# Nanobody variants against condensin complex subunit 1

Target, condensin complex subunit 1 from *Thanatephorus cucumeris* (possibly a single domain): MKDEVIRINVYKVICAAVKHHDHAQSAQTLIMQSVQLHEHLSEPMAEVLSILGRDYDYPQLTEAIMRELGNKTFNAQDTKTPRSFSKFLLRLTTEVPRLILTQFPLIQNHIDSESYTMRMALVEIVGLLIKEVAEDELFEKEAKRKTS

Starting binder, a 125-residue nanobody: QVQLQESGGGLVQAGGSLRLSCAASGRTFSIFVMGWFRKAPGKEREFVAAIRWSDDETYYADSVKGRFAFSRDNAKNTVYLQMNSLKPEDTAVYYCVAKVNRARPGLDEDDFDYWGQGTQVTVSS

Predicted structure:
């Protein structure tokens, strides 16, 4: 019940950001704070953000979030925050892999993060992106074979 | 789950044109490929056209290439099949289809996860 109320408020803020450009920074702040403070919200926030990037053609919010995340520092002692952001990034990558592929340079520095969790998340993201490229190439081959 | 609704079918004279529409709803963010199949009386369902959701790359069966054009609107939840230079052989029920399963790369009937109800196109000679 509390989680559902939080999800509804996140959707309201995201909808406001799409309709009223003045709220884009508020949506960015809410998403980043929610993921940082509430691990159970990491995947729901990734899902909402993916809808905006794909279905509403609003990749600028995702770019702003990736830029902010790339500037974060995760010390080796903090296990909770890196775990939440790794779940967020991994889910976001599965939902909008093409967008993350183009924005990967913004977060790639976390390959060298002091946080083991963030380093492993980046490795897994690279694996997902390689899989995406392979699946697209295989589809294109099969589609060309069928249609030539 | 994805729902597909076709429209735009009808009766047209040979050489004429029709435009089919397909509106997608539900979990549209999961769509990998949208397409069209058709079923003529006494024939198996056959692939007509496909569009890859990520970059709008299009693919056509040889029988329709150059005559049919598959496109997507700016909202990206509706696709169109513009059918020009129609022949009696194009008479069929046309089905809008969606592929969400990226692990099945083909364009065969079994590779598409969601199917519309179909819309009848009849081309008279």
């Amino acid at each position: 019940m509390k989680d559902e109320v939080i999800r509804i408020n996140v959707y309201k803020v995201i909808c406001a950001a799409v309709k009223h450009h003045d709220h884009a920074q508020s949506a960015q702040t809410l998403i980043m704070q929610s993921v940082q403070l509430h691990e159970h919200l990491s995947e729901p926030m990734a899902e909402v953000l993916s809808i905006l990037g794909r279905d509403y053609d609003y990749p600028q919010l995702t770019e702003a979030i990736m830029r902010e995340l790339g500037n974060k520092t995760f010390n080796a002692q903090d296990t909770k925050t890196p775990r939440s952001f790794s779940k967020f990034l991994l889910r976001l990558t599965t939902e909008v892999p093409r967008l993350i592929l183009t924005q990967f340079p913004l977060i790639q520095n976390h390959i060298d993060s002091e946080s083991y969790t963030m380093r492993m998340a980046l490795v897994e993201i690279v694996g997902l992106l390689i899989k995406e490229v392979a699946e697209d190439e295989l589809f294109e081959k099969e589609a060309k074979r069928k249609t030539s | 789950q994805v729902q597909l609704q076709e429209s735009g079918g009808g009766l047209v004279q040979a050489g004429g044109s029709l435009r089919l529409s397909c509106a997608a709803s539900g979990r549209t963010f999961s769509i990998f490929v949208m397409g069209w199949f058709r079923k003529a009386p006494g024939k198996e369902r056959e692939f007509v056209a496909a569009i890859r959701w990520s970059d709008d790359e299009t693919y056509y069966a040889d029988s329709v290439k150059g005559r049919f054009a598959f496109s997507r609107d700016n909202a990206k939840n509706t696709v169109y099949l513009q059918m020009n230079s129609l022949k009696p052989e194009d008479t069929a029920v046309y089905y809008c289809v969606a592929k969400v399963n990226r692990a099945r790369p083909g364009l065969d009937e079994d590779d598409f996860d969601y199917w519309g109800q179909g819309t009848q196109v009849t081309v008279s000679s």

The site was almost entirely helical. Binder F32, V33, R52, Y59 and L107 gathered around target F139, while binder R52, R102 and D108 formed salt bridges nearby. Binder F29 reached a second patch at target R54 and E95.

All structures and outcomes here were computed from models of the interface, not measured. Numbering runs sequentially along each chain rather than following an antibody scheme. Every swap is in the binder, and each mutant was compared with the baseline, the best design up to that point.

## S54Y

The predicted verdict on S54Y was an equivalent binder. In CDR2, the serine had rested against target R98. Tyrosine kept that contact and also reached target D136, packing against it and forming a hydrogen bond. However, binder R52 lost its hydrogen bond to the D136 backbone, which may have cancelled the gain. The swap was not kept.

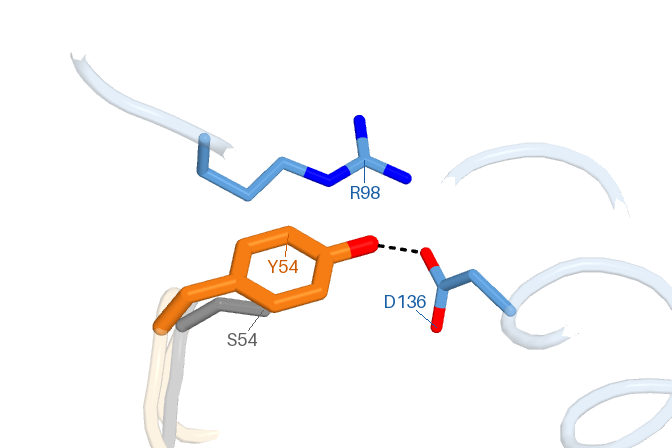
S54Y beside target R98 and D136, with the old side chain in gray, the new one in orange and target residues in blue. Dashes in these pictures mark polar contacts in a single prediction; the description keeps to bonds found in a majority of the models.

## Y59A

With Y59A, the complex was predicted to be far looser than the baseline. This CDR2 tyrosine had lain against target F139 and A143, and the alanine mutant could not be placed reliably on the target. A methyl group probably cannot cover the nonpolar surface that the ring did. Y59 stayed.

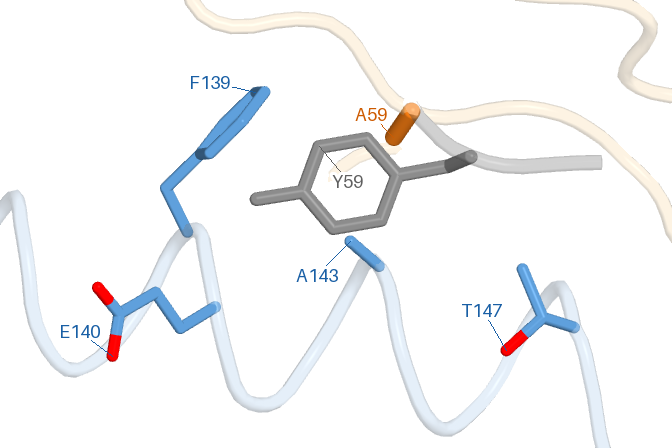
Y59A with target F139, E140, A143 and T147.

## S30T/F32Y/R102K

Predicted affinity increased after S30T/F32Y/R102K. In CDR1, Y32 preserved the ring contact with target F139 and added a hydrogen bond to target D136, whose carboxylate is a natural partner for a hydroxyl. S30 had only grazed target R54, and T30 had no consistent partner.

In CDR3, K102 retained the arginine's salt bridge to target E132 and its contact with E135, but gave up the bridge to D136. Binder K99 also came to rest on target F139. This mutant alone could not show which swap mattered. All three entered the baseline.

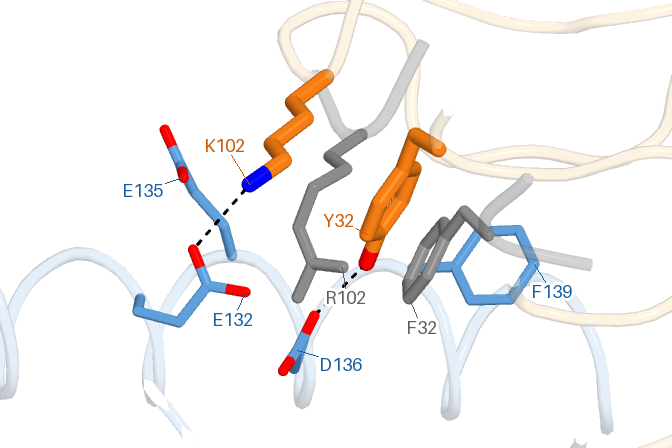
F32Y and R102K among target E132, E135, D136 and F139.

## P105K

P105K was a predicted setback. The CDR3 proline had nestled against target L138, F139 and E142, and no dependable binding pose emerged with lysine. A flexible, charged chain may be a poor substitute for a compact ring on this partly nonpolar patch, even with a glutamate nearby. The swap was dropped.

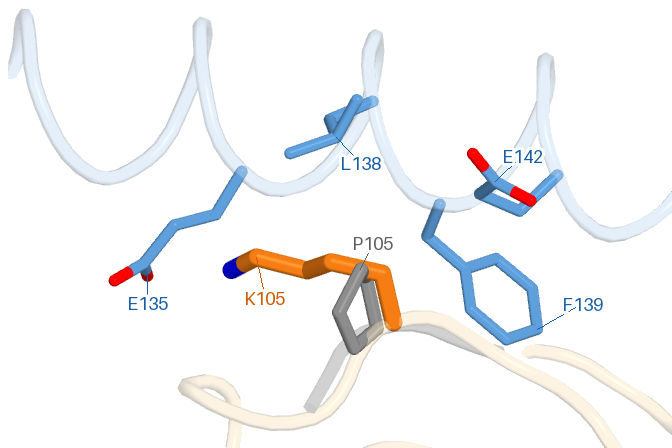
P105K next to target E135, L138, F139 and E142.

## P105L

Putting P105L into the baseline gave a predicted loss of binding. Leucine is nonpolar, as might suit target L138 and F139, yet this model was also too uncertain to read contacts from. That suggested that proline's shape, or its restraint of the loop backbone, mattered beyond hydrophobicity. P105 remained.

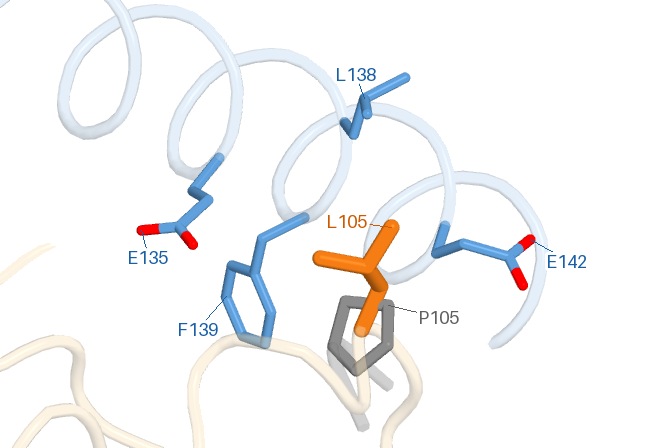
P105L next to target E135, L138, F139 and E142.

## F29Y/V33I/Y59V

The computed verdict on F29Y/V33I/Y59V was a severely impaired binder. In the baseline, F29 only brushed target R54, V33 sat against target F139, and Y59 covered target F139 and A143. The mutant had no trustworthy pose. Losing the Y59 ring was a plausible cause, given Y59A, but the three effects could not be separated. None was carried forward.

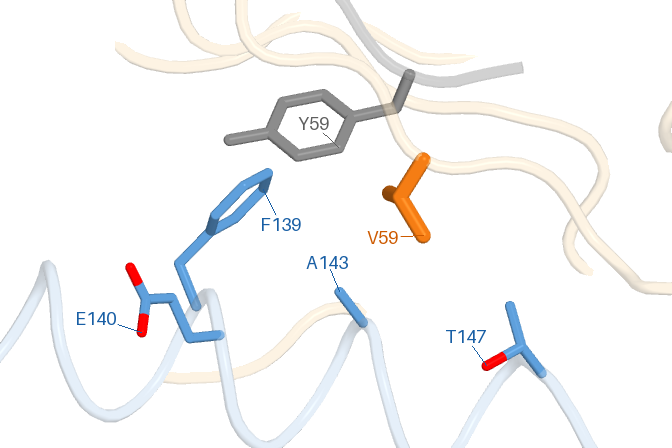
The Y59V swap with target F139, E140, A143 and T147.

## S54Y on the S30T/F32Y/R102K baseline

With S54Y in this background, the modelled complex was likely tighter than the baseline. Here the serine had no stable target contact, whereas tyrosine again lay against target R98 and D136 and hydrogen-bonded to D136. Farther away, binder R27 gained a contact with target I8 and a salt bridge to E47, although it also approached the like-charged R91.

No loss at binder R52 appeared this time, which may help explain the different result. A swap's value can depend on the rest of the binder. Y54 joined the baseline.

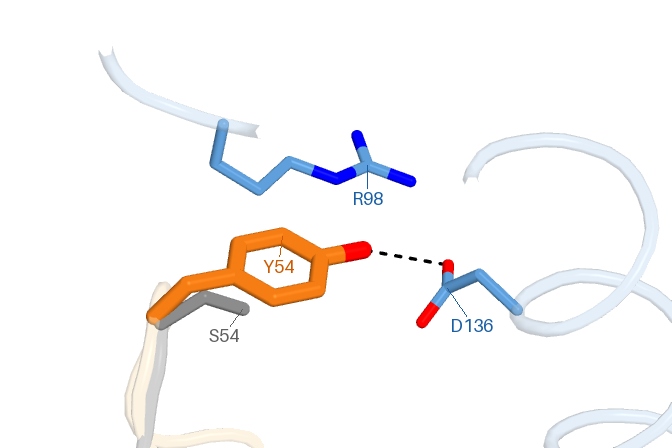
S54Y with target R98 and D136, the old binder laid onto the new pose.

## Y32F

Predicted affinity decreased following Y32F. Phenylalanine still met target F139, but the hydrogen bond and packing with target D136 disappeared. Binder R27 also lost its contact with target I8 and its salt bridges to E4 and E47. Because this reversal removed only a hydroxyl, it isolated that group as useful in this background. Y32 was retained.

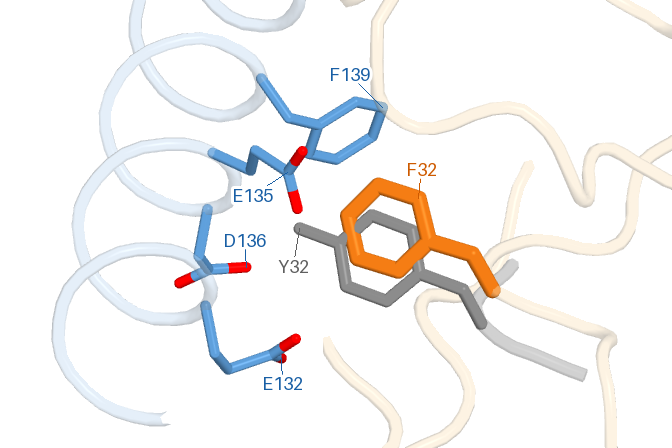
Y32F among target E132, E135, D136 and F139.

## P105T

P105T came out as a computed setback. Threonine touched only target L138, where proline had also reached F139 and E142. In CDR1, R27 lost target E4 and I8, and F29 lost target S50. As with lysine and leucine, the likely problem was the missing ring, which both fills space and stiffens the loop. Proline stayed.

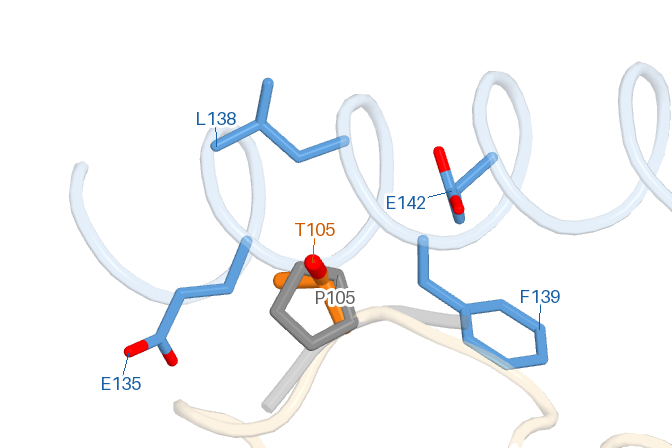
P105T next to target E135, L138, F139 and E142.

## T28Q/F29L/G106E

Taking on T28Q/F29L/G106E led to a large predicted loss of binding. In the baseline, T28 hydrogen-bonded to target D55, and F29 lay against target S50, I51, R54 and E95, with a backbone hydrogen bond to R54. G106 in CDR3 skimmed target F139 and E142.

The mutant's placement was unreliable. Disturbed CDR1 contacts or a new negative charge near target E142 could each have contributed. All three swaps were discarded.

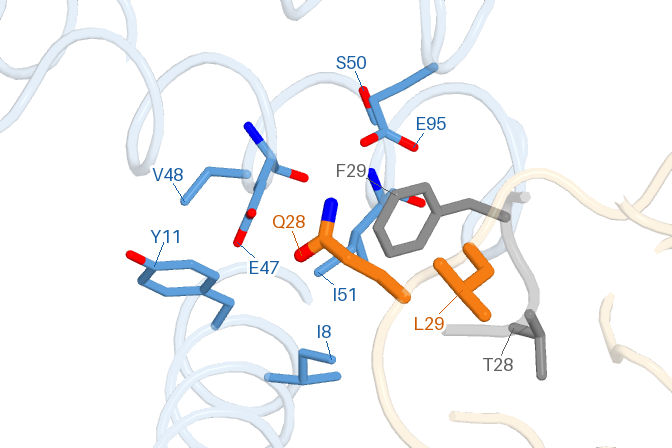
F29L and T28Q with target I8, Y11, E47, V48, S50, I51 and E95, the variant laid onto the earlier design's pose.

## F29Y

For F29Y alone, the predicted verdict was an improved binder. Tyrosine kept the phenylalanine's contacts with target S50, I51, R54 and E95, including the backbone hydrogen bond to R54. It extended the packing to target I8 and E47, hydrogen-bonded to E47, and added a backbone hydrogen bond to target D55.

A ring with a polar tip appeared to suit this mix of isoleucines and acids. The result also suggested that F29Y had not been the problem in F29Y/V33I/Y59V, although the background differed. Y29 entered the baseline.

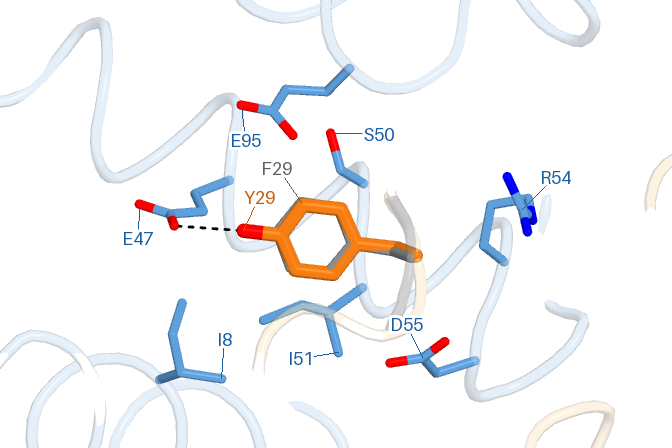
F29Y with target I8, E47, S50, I51, R54, D55 and E95.

## Y59K/A103N/G106F

The complex bearing Y59K/A103N/G106F was expected to be much looser than the baseline. Y59 had covered target F139 and A143. In CDR3, A103 had only light contact with target E135, as did G106 with target F139 and E142. No clear pose was found. The mutant both removed the Y59 ring and added bulk to CDR3, so blame could not be assigned. The baseline was unchanged.

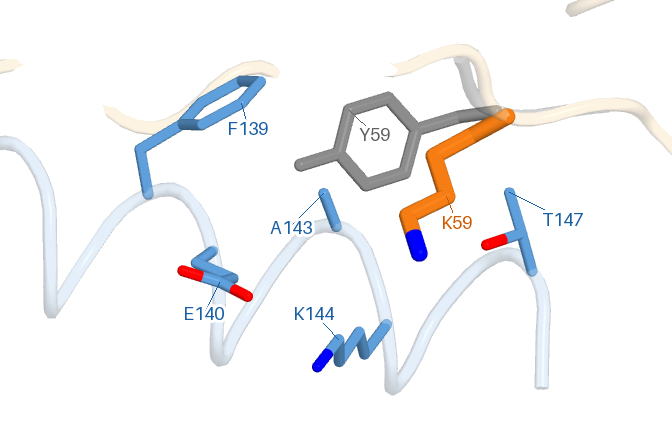
Y59K with target F139, E140, A143, K144 and T147, the variant laid onto the earlier design's pose.

## Y54Q

Modelled affinity fell sharply after Y54Q. Glutamine still touched target R98 but neither packed against nor hydrogen-bonded to target D136. Binder R52 gained packing with target E140, while binder Y32 lost packing with D136, and binder Y29 lost target I8 and its backbone bond to D55. Polarity alone seemed insufficient, perhaps because the rigid ring was what held a hydrogen-bond donor at D136. Y54 was kept.

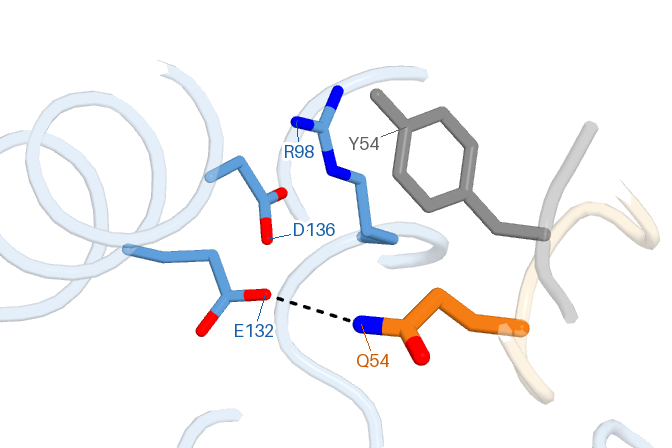
Y54Q with target R98, E132 and D136.

## G106P

G106P was a major predicted setback. The glycine had made only glancing contact with target F139 and E142, yet the proline mutant had no convincing pose. Lost contacts hardly explained this. The loop may need glycine's backbone freedom or small size, which would also fit the mutants containing G106E and G106F. G106 stayed.

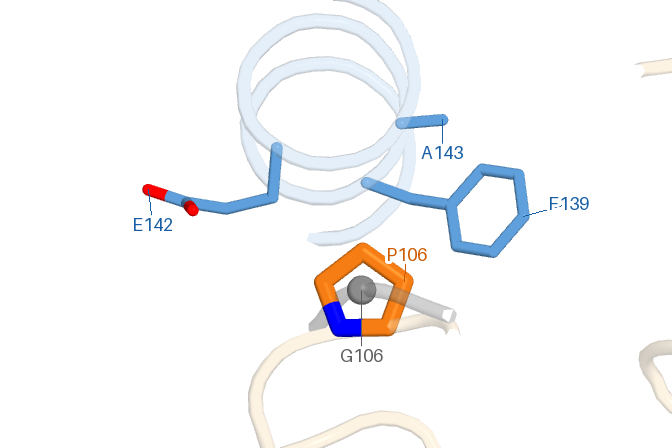
G106P beside target F139, E142 and A143.

## T30S/Y54I/K102R

Introducing T30S/Y54I/K102R brought a steep predicted loss of binding. T30 had just reached target E95, Y54 had engaged target R98 and D136, and K102 had lain against target E132 and E135 with a salt bridge to E132. The mutant could not be positioned with confidence. S30 and R102 had both been present in the starting complex, making Y54I the likelier cause, though it was not tested alone. None was adopted.

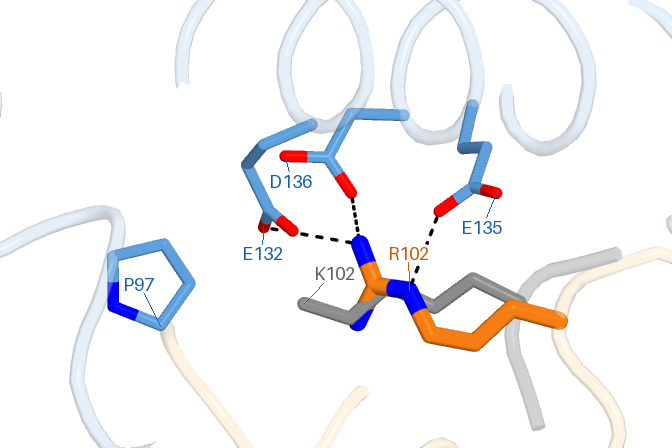
The K102R swap with target P97, E132, E135 and D136.

## T28I/G106E/L107P

The predicted verdict on T28I/G106E/L107P was a badly impaired binder. No reliable pose was obtained. Isoleucine lacks the hydroxyl that T28 could offer target D55, and glutamate again replaced the glycine near target E142. Proline shortened a CDR3 side chain that had spanned target F139, A143 and K146, and may also have distorted the loop. Any of these could have mattered, and all were dropped.

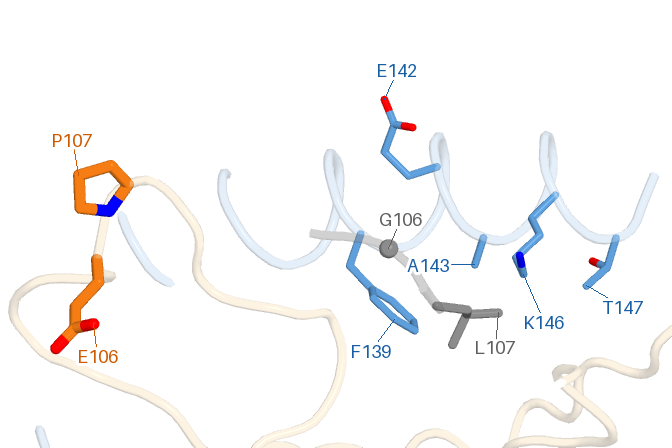
L107P and G106E with target F139, E142, A143, K146 and T147, the variant laid onto the earlier design's pose.

## V33L

With V33L, the complex was predicted to be far looser than the baseline. Leucine touched target F139 just as valine had, so the local contact did not explain the drop. The losses lay farther along CDR1, where G26 lost its backbone hydrogen bond to target K12, and R27 lost target E4 and I8. The larger side chain may have shifted the loop or the whole binder. V33 was retained.

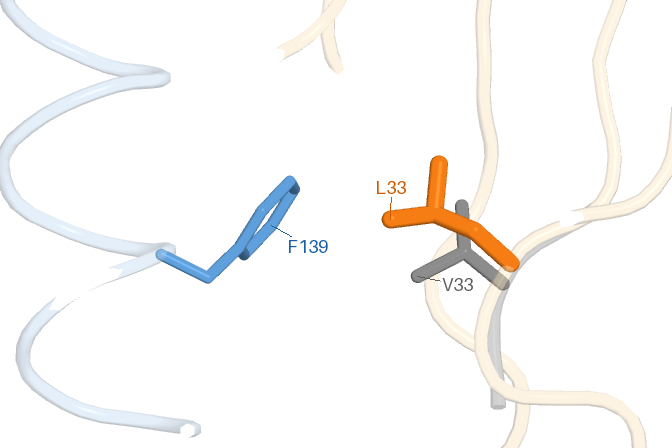
V33L against target F139.

## The resulting design

The best design carried F29Y/S30T/F32Y/S54Y/R102K. It was predicted to bind far better than the starting nanobody, with a confidently modelled interface.

Final sequence: QVQLQESGGGLVQAGGSLRLSCAASGRTYTIYVMGWFRKAPGKEREFVAAIRWYDDETYYADSVKGRFAFSRDNAKNTVYLQMNSLKPEDTAVYYCVAKVNKARPGLDEDDFDYWGQGTQVTVSS

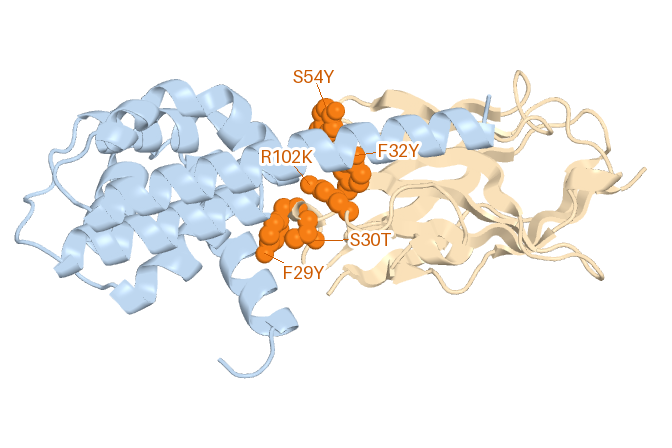
The whole final complex, with the target in pale blue, the binder in pale orange and side chains that differ from the start as orange spheres.

## What this target wants from a binder

The predictions favored close packing around target F139, supplied chiefly by binder Y32, V33, Y59, P105 and L107. Single swaps supported a large ring at 59, a compact valine at 33, proline at 105 and glycine at 106.

They also favored tyrosine where a ring could pack while offering its hydroxyl to an acid: binder positions 32 and 54 at target D136, and position 29 at target E47.

Salt bridges completed the modelled interface. Binder R27 paired with target E4, E47 and E95, binder R52 with target D136 and E140, binder K102 with target E132, and binder D108 with target K146. None of these was tested by a single swap.

The changes to avoid, according to the predictions, were removing the ring at binder 54 or 59, dropping the hydroxyl at 32, enlarging 33, and replacing P105 or G106. Even a residue with little target contact could matter.